The target is coenzyme PQQ synthesis protein D (PqqD) from Actinomycetes.

Target sequence: MILALADGVSFRQTNTGLVMLFNRVSGIMYELNETAAEIAKIVADGATRLDELVDRMCVAFDGDSALIGEDTRRFVSDFIKLGIVTAREGED

Starting nanobody, numbered sequentially along its chain: DVQLQASGGGSVQAGGSLRLSCVASQNVFIGSEMGWYRQVPGSQRERVALIFNSIKIYAGSVEGRFTISRDNAKNSIYLQMNNLKPEDSAVYYCRALDSGDYWGQGTQVTVSS

Predicted complex (target, then binder):
């Protein structure tokens, strides 16, 4: 599964460090917590395999790798449901 | 069986602020969607601000002016409304979507120019 930001979705960060995604077509703003923001940053830098994303999240955050992996997969599912991330078939 | 009670509406001049509260009789703010809608007479309810799991979602018309928050210990959600405009005048409804779909009775917000 290869992940990318959906067309028209852009990453924004405020002067206070608040991370937002903006859908240019719908006008909808998405405010992200720290975990979701890191996922969005990684995916915004380029097309990202789900297993690679999980590995990078485990490096970026302290804690139980199984729990970090579970949270990462949950946020990815939510991002796809919201239409702000697209997933395509690939080696994974 | 679950009741949502919305409060905090009122009258304010343009540029003013209000804070809406919604308290639930049971812990129903665990779910995929909860937040605030608004409706003017003759129109459909429109989405204003939602919490979808841990992602906060705002209509473009209120971005930067409204902030949604949740306090699970008090079974409550809030909408902080700043820099209010006359077009924000509406009845504001809170909603919780979990295993059931629950709506509050609404609270009137009136913004005068």
């Amino acid at each position: 599964m290869i992940l990318a930001l959906a067309d028209g979705v852009s990453f924004r960060q405020t002067n206070t460090g608040l991370v937002m995604l903006f859908n240019r077509v719908s006008g909808i703003m998405y405010e992200l917590n720290e975990t979701a923001a890191e996922i969005a940053k990684i995916v915004a830098d380029g097309a990202t395999r789900l297993d690679e994303l999980v590995d990078r999240m485990c490096v970026a955050f302290d804690g139980d790798s199984a729990l970090i992996g579970e949270d990462t997969r949950r946020f990815v599912s939510d991002f796809i449901k919201l239409g702000i991330v697209t997933a395509r078939e690939g080696e994974d | 069986d679950v009741q949502l009670q919305a409060s905090g509406g009122g009258s304010v001049q343009a540029g003013g602020s209000l804070r809406l509260s919604c308290v639930a009789s049971q812990n129903v703010f665990i779910g995929s969607e909860m937040g605030w809608y608004r409706q003017v007479p003759g129109s459909q309810r429109e989405r204003v601000a939602l919490i979808f799991n841990s992602i906060k979602i705002y209509a473009g018309s209120v971005e930067g002016r409204f902030t949604i928050s949740r306090d699970n210990a008090k079974n409550s959600i809030y909408l902080q409304m700043n820099n209010l405009k006359p077009e924000d005048s509406a009845v504001y409804y809170c909603r919780a979507l979990d295993s059931g779909d629950y709506w509050g009775q609404g609270t009137q917000v009136t913004v005068s120019s």

Every structure and binding effect described here is a computational prediction, not an experimental measurement.

## Mutant 1: N53Y + A59N

Both mutations fall in the nanobody's CDR2 loop. N53 rests against and hydrogen bonds to D78 on a target helix, while A59 just grazes target G27.

The pair is expected to hurt badly, and the model finds no convincing way to dock the mutant. Tyrosine may be too long to keep asparagine's hydrogen bond, though A59N could also be responsible. The starting design remains the baseline, the best design so far.

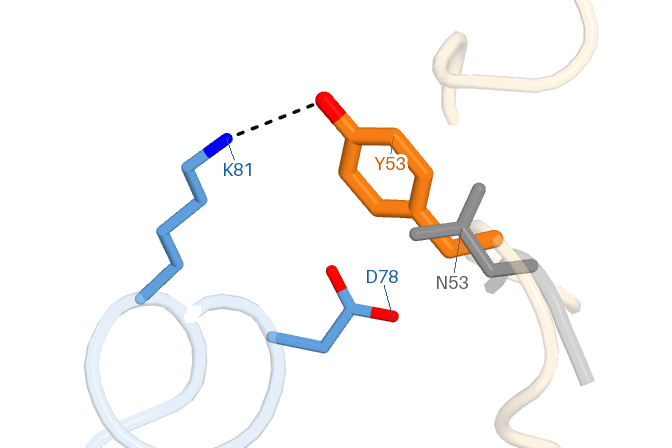
N53Y near target D78 and K81, with the old side chain in gray, the new one in orange and target residues in blue. Dashes in these pictures mark polar contacts in a single prediction; only those that persist from model to model count as bonds in the text.

## Mutant 2: I55V

The nanobody's I55 nestles among target Y30, L32, F79 and L82, a hydrophobic patch where strand meets helix. Valine is one carbon shorter.

By the model, this mutant is far less likely to bind, and it has no reliable pose. Such a large cost for one carbon suggests that the patch needs to be well filled.

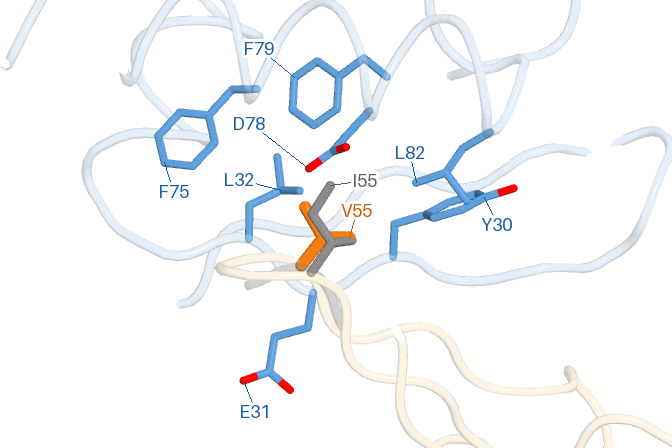
I55V among target Y30, L32, F75, F79 and L82.

## Mutant 3: N53D + S54R + I57L + Y58A

In the baseline, N53 hydrogen bonds to target D78, S54 touches target F75, and I57 lies against target Y30 and L82. The backbone of Y58 hydrogen bonds to that of target M29.

Predicted binding falls sharply, leaving no trustworthy complex. Aspartate at 53 would put one negative charge beside another, and alanine at 58 removes an entire ring, but the four effects cannot be separated.

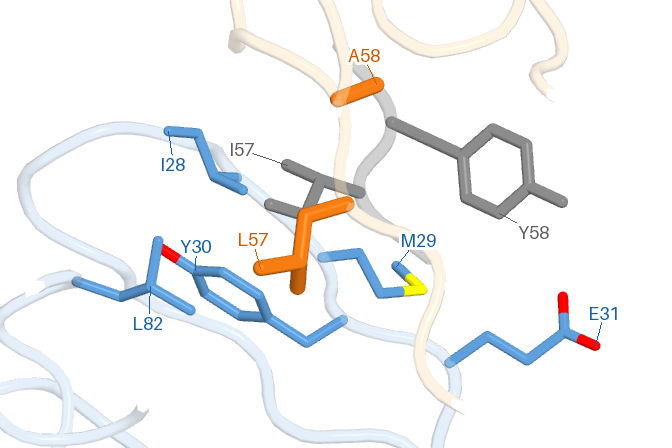
I57L and Y58A beside target I28 to E31 and L82.

## Mutant 4: Y58H

The nanobody's Y58 is the middle of three backbone links to a target strand: K56 pairs with target E31, Y58 with M29, and G60 with G27.

Histidine here is expected to hurt a great deal, and the docking becomes uncertain. It could make the same backbone bond, so that contact does not explain the loss. Perhaps the pairing needs the shelter of a larger, less polar ring.

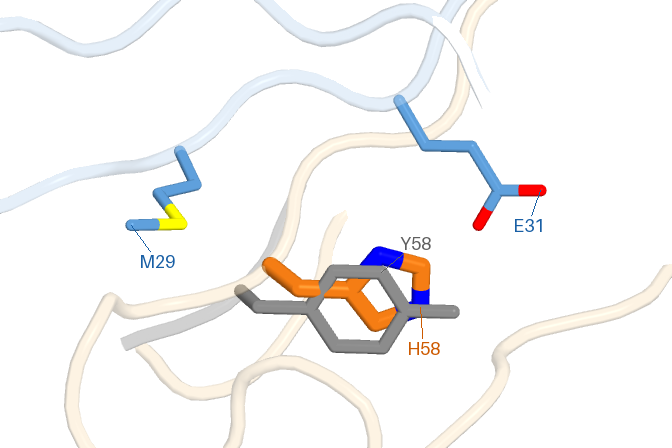
Y58H next to target M29 and E31.

## Mutant 5: F52Y + S54K + Y58L + A59V

On the helix side, the nanobody's F52 leans on target D78 and L82, and S54 on F75. On the strand side, Y58 pairs with target M29 and A59 brushes G27.

The model rates this combination much less likely to bind and cannot place it with confidence. Losing the ring at 58 is one candidate cause, and crowding from the long lysine at 54 is another.

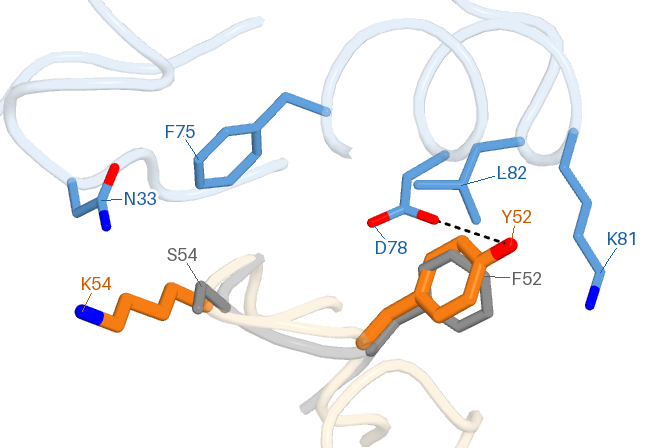
F52Y and S54K near target N33, F75, D78, K81 and L82.

## Mutant 6: F52H + I57F

The nanobody's F52 and I57 share target L82, with F52 also reaching D78 and I57 reaching Y30.

Changing both is expected to do severe harm, and no dependable pose emerges. Histidine offers the leucine a more polar partner, while phenylalanine may not fit the space isoleucine occupies. Either could disturb the packing.

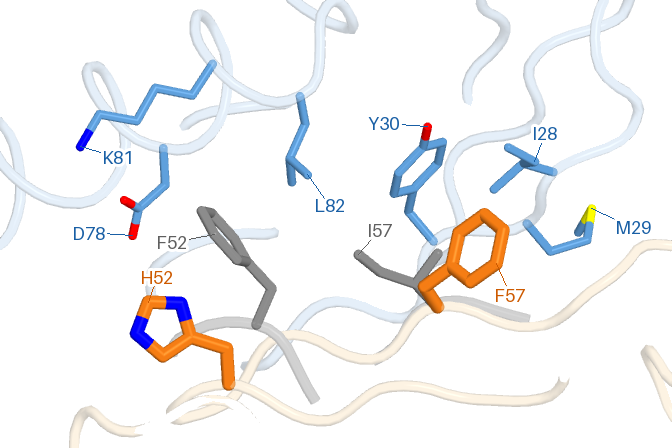
I57F and F52H laid onto the baseline's pose, near target Y30, D78 and L82.

## Mutant 7: I55R + I57P

These two nanobody isoleucines both contact target Y30 and L82, and I55 also touches L32 and F79.

The mutant is far less likely to bind, by the model, which settles on no clear arrangement. Arginine would bring a charge into a greasy patch, and proline could distort the backbone between two residues that pair with the target strand.

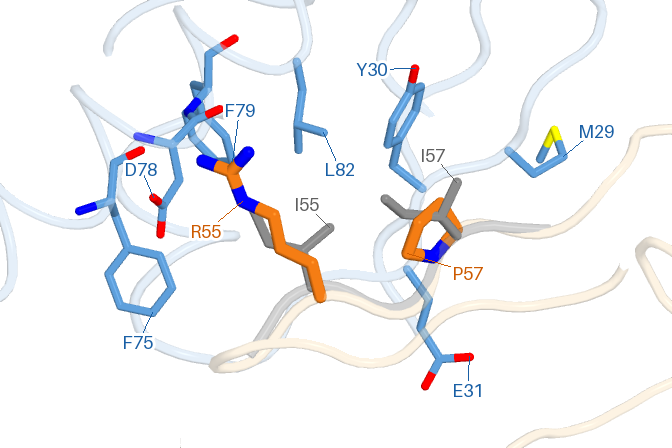
I55R and I57P laid onto the baseline's pose, near target Y30, F79 and L82.

## Mutant 8: S54D + I57L

The baseline's S54 sits against target F75, and its I57 against target Y30 and L82.

Predicted binding is essentially unchanged, so the baseline stays. D54 still touches F75, while L57 keeps Y30 and trades L82 for target I28. Swapping one hydrophobic contact for another may come out even. It also makes I57L an unlikely sole cause of the loss in mutant 3.

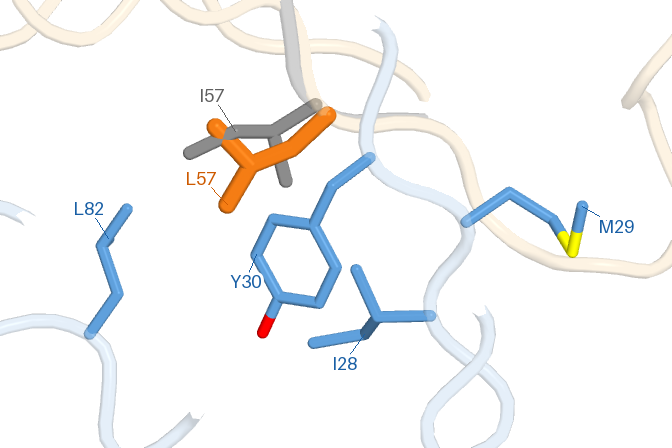
I57L beside target I28, M29, Y30 and L82.

## Mutant 9: F52G + N53G + K56T + A59G

The nanobody's F52 and N53 both meet target D78, with F52 also on L82, and A59 skims G27. K56 engages target E31 through a backbone hydrogen bond, packing and a salt bridge.

Together these mutations are expected to hurt heavily, and the model yields no credible complex. They strip away side chains facing the helix and remove a positive charge. Three new glycines probably loosen the loop as well.

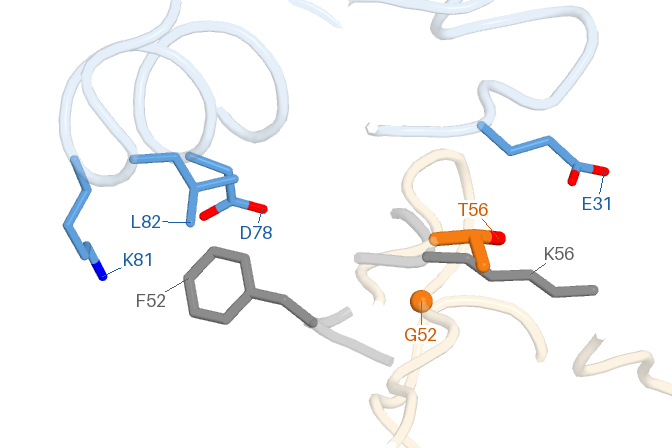
K56T and F52G near target E31, D78, K81 and L82.

## Mutant 10: F52Y + Y58F

Here the nanobody gains a hydroxyl at F52, which contacts target D78 and L82, and loses one at Y58, which pairs with target M29.

The exchange is expected to help, and this mutant becomes the baseline. Y52 keeps both helix contacts. F58 keeps the backbone bond and now packs against target E31, while the nanobody's framework residue E63 gains a salt bridge to target R12. Retaining large rings at both sites probably preserves the fit, but neither mutation can be credited alone.

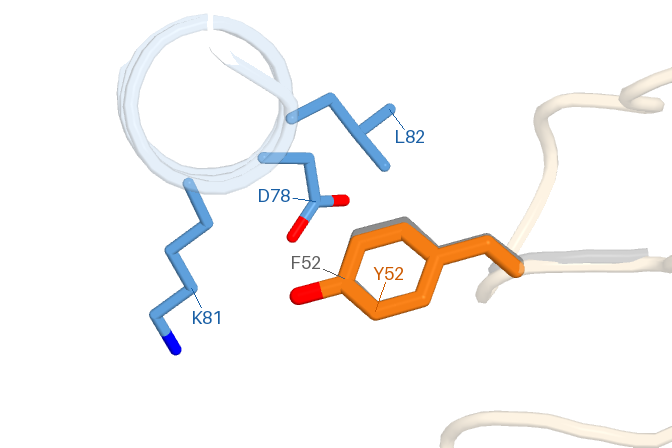
F52Y beside target D78, K81 and L82.

## Mutant 11: A59P

A59 has only a glancing contact with target G27, but it lies between the nanobody's F58 and G60, which both bond to the target's backbone.

With proline, the design is more likely to bind by the model, and A59P joins the baseline. P59 only brushes target G27 and I28, and the nanobody's E63 loses both its salt bridge to R12 and its contact with M29. The contacts therefore do not explain the gain. Proline may instead hold the backbone in a shape suited to pairing.

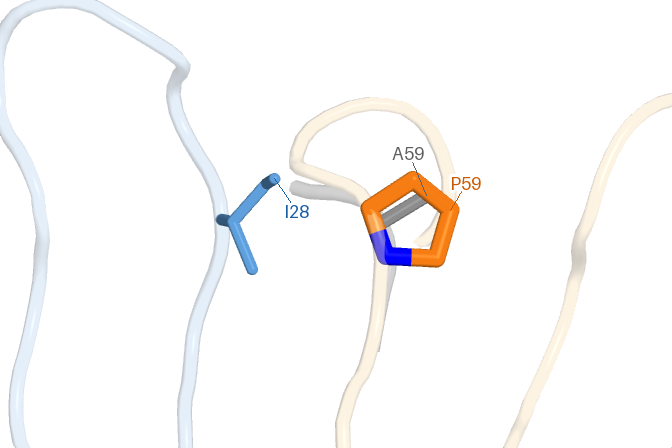
A59P next to target I28.

## Mutant 12: I30S + F58W

The nanobody's I30, in CDR1, has no lasting contact with the target. Its F58 pairs with the backbone of target M29.

The model sees little difference in binding, and neither mutation is kept. W58 retains the backbone bond and adds a hydrogen bond to target E31, but the nanobody's G60 loses its link to G27. Those changes may cancel out. S30 makes no stable contact either.

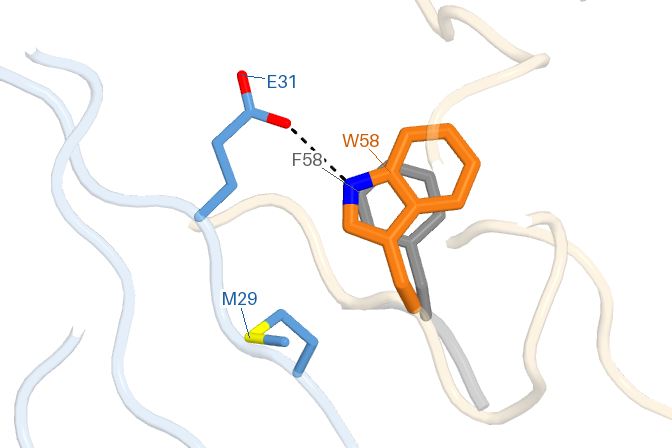
F58W beside target M29 and E31.

## Mutant 13: I55V + F58Y

In the current baseline, I55 touches target Y30, F75, F79 and L82, and F58 pairs with target M29.

This pair is expected to hurt, though the mutant still docks. V55 contacts Y30, L32 and L82 but neither phenylalanine, while Y58 keeps the backbone bond and adds a hydrogen bond to target E31. A poorly filled patch would agree with mutant 2, although reversing Y58F may contribute.

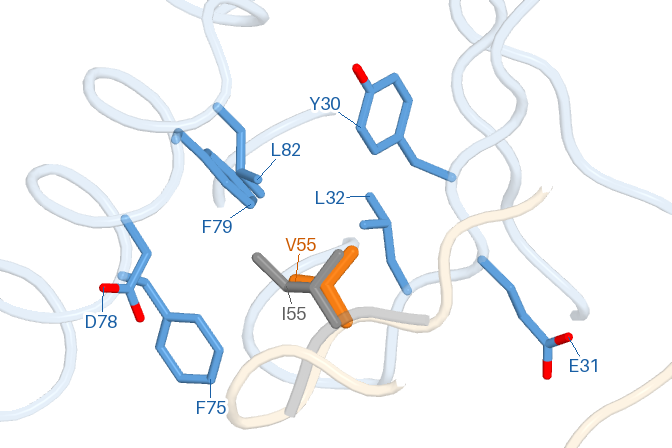
I55V among target Y30, L32, F75, F79 and L82.

## Mutant 14: M34S

M34 belongs to the nanobody's CDR1 and makes no consistent contact with the target.

Serine leaves the design less likely to bind, by the model, and is not adopted. S34 has no regular target partner either, so the contacts offer no explanation. This position usually points into a nanobody's core, where a smaller residue could alter how the loops are supported.

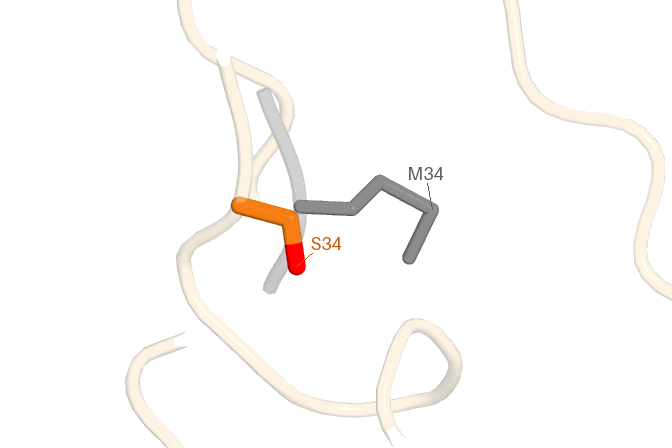
M34S, with no target residue close enough to draw.

## Mutant 15: I30S + S32P + M34S + F58W

None of the nanobody's I30, S32 and M34 stays in touch with the target. The fourth residue, F58, bonds to the backbone of target M29.

The set is expected to help, and all four mutations enter the baseline. W58 keeps that bond and adds one to target E31, while the nanobody's K56 loses its salt bridge to E31 and G60 its bond to G27. The CDR1 residues still form no persistent contacts.

Since I30S + F58W was neutral and M34S alone was unfavorable, the gain appears to need S32P or the combination. An indirect effect on loop shape is plausible, but S32P is not tested alone.

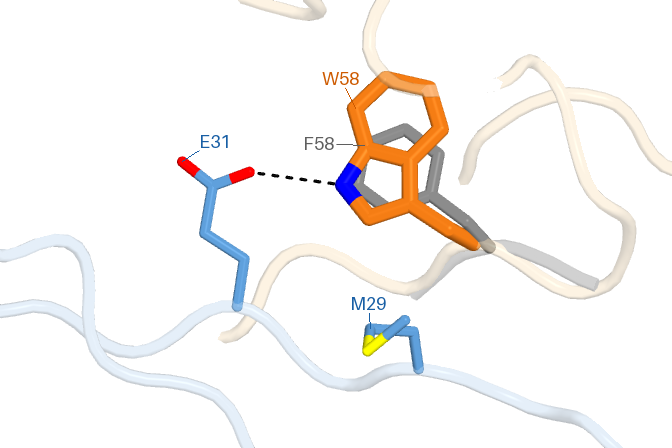
F58W against target M29 and E31.

## Mutant 16: S30I + W58Y

These mutations restore two of the nanobody's starting residues. S30 has no steady target partner, while W58 hydrogen bonds to target M29 and E31.

Going back is expected to hurt, so the baseline holds. Y58 makes both bonds too, and the K56 salt bridge to target E31 and the G60 bond to target G27 even return. More polar contacts do not ensure a better prediction. Tryptophan's broader ring, or serine in the altered CDR1, may matter more.

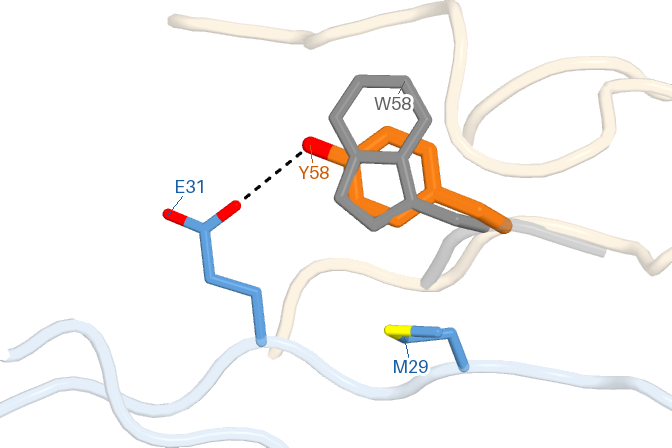
W58Y beside target M29 and E31.

## Mutant 17: S54L + K56Y

The nanobody's S54 touches target F75. K56 lies along target E31 and hydrogen bonds to its backbone.

The model makes this mutant much less likely to bind and gives it no reliable placement. Leucine may crowd position 54, or tyrosine may suit the acidic E31 less well than lysine does. Neither mutation is kept.

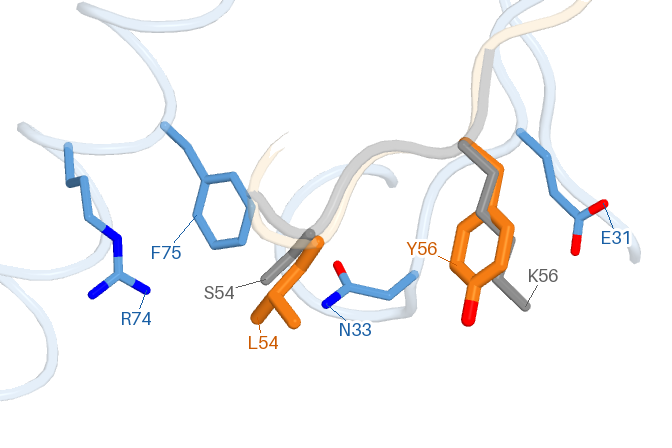
K56Y and S54L near target E31, N33, R74 and F75.

## What the predictions favor

The best design is mutant 15, which carries I30S + S32P + M34S + F52Y + Y58W + A59P relative to the start. It is predicted to be far more likely to bind than the starting nanobody, and its interface is modelled with confidence.

Final sequence: DVQLQASGGGSVQAGGSLRLSCVASQNVFSGPESGWYRQVPGSQRERVALIYNSIKIWPGSVEGRFTISRDNAKNSIYLQMNNLKPEDSAVYYCRALDSGDYWGQGTQVTVSS

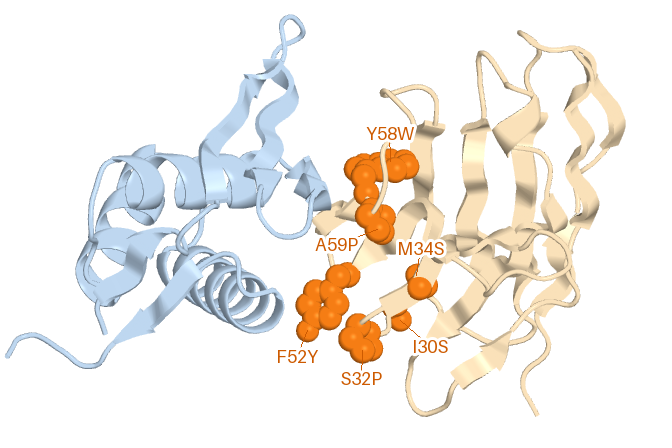
The final complex, with the target in pale blue, the nanobody in pale orange and side chains that differ from the start as orange spheres.

CDR2 carries the interface. Against the target's hydrophobic patch of Y30, L32, F79 and L82, the predictions favor isoleucine at nanobody position 55, supported by isoleucine or leucine at 57. Facing the helix, they favor tyrosine or phenylalanine at 52 against target D78 and L82, asparagine at 53 to hydrogen bond with D78, and a compact serine or aspartate at 54 beside F75.

Along the target strand, they favor backbone pairing with E31 and M29, using lysine at nanobody position 56 and a large aromatic at 58, followed by proline at 59. Tryptophan fills position 58 in the best design, whose CDR1 mutations are favored only as part of that set. The salt bridges appear dispensable.

The clearest things to avoid are valine at 55, histidine at 58 and M34S on its own. Long or bulky residues at 54, a charge at 55, phenylalanine or proline at 57 and a glycine-rich loop also look risky, though they appear only alongside other mutations.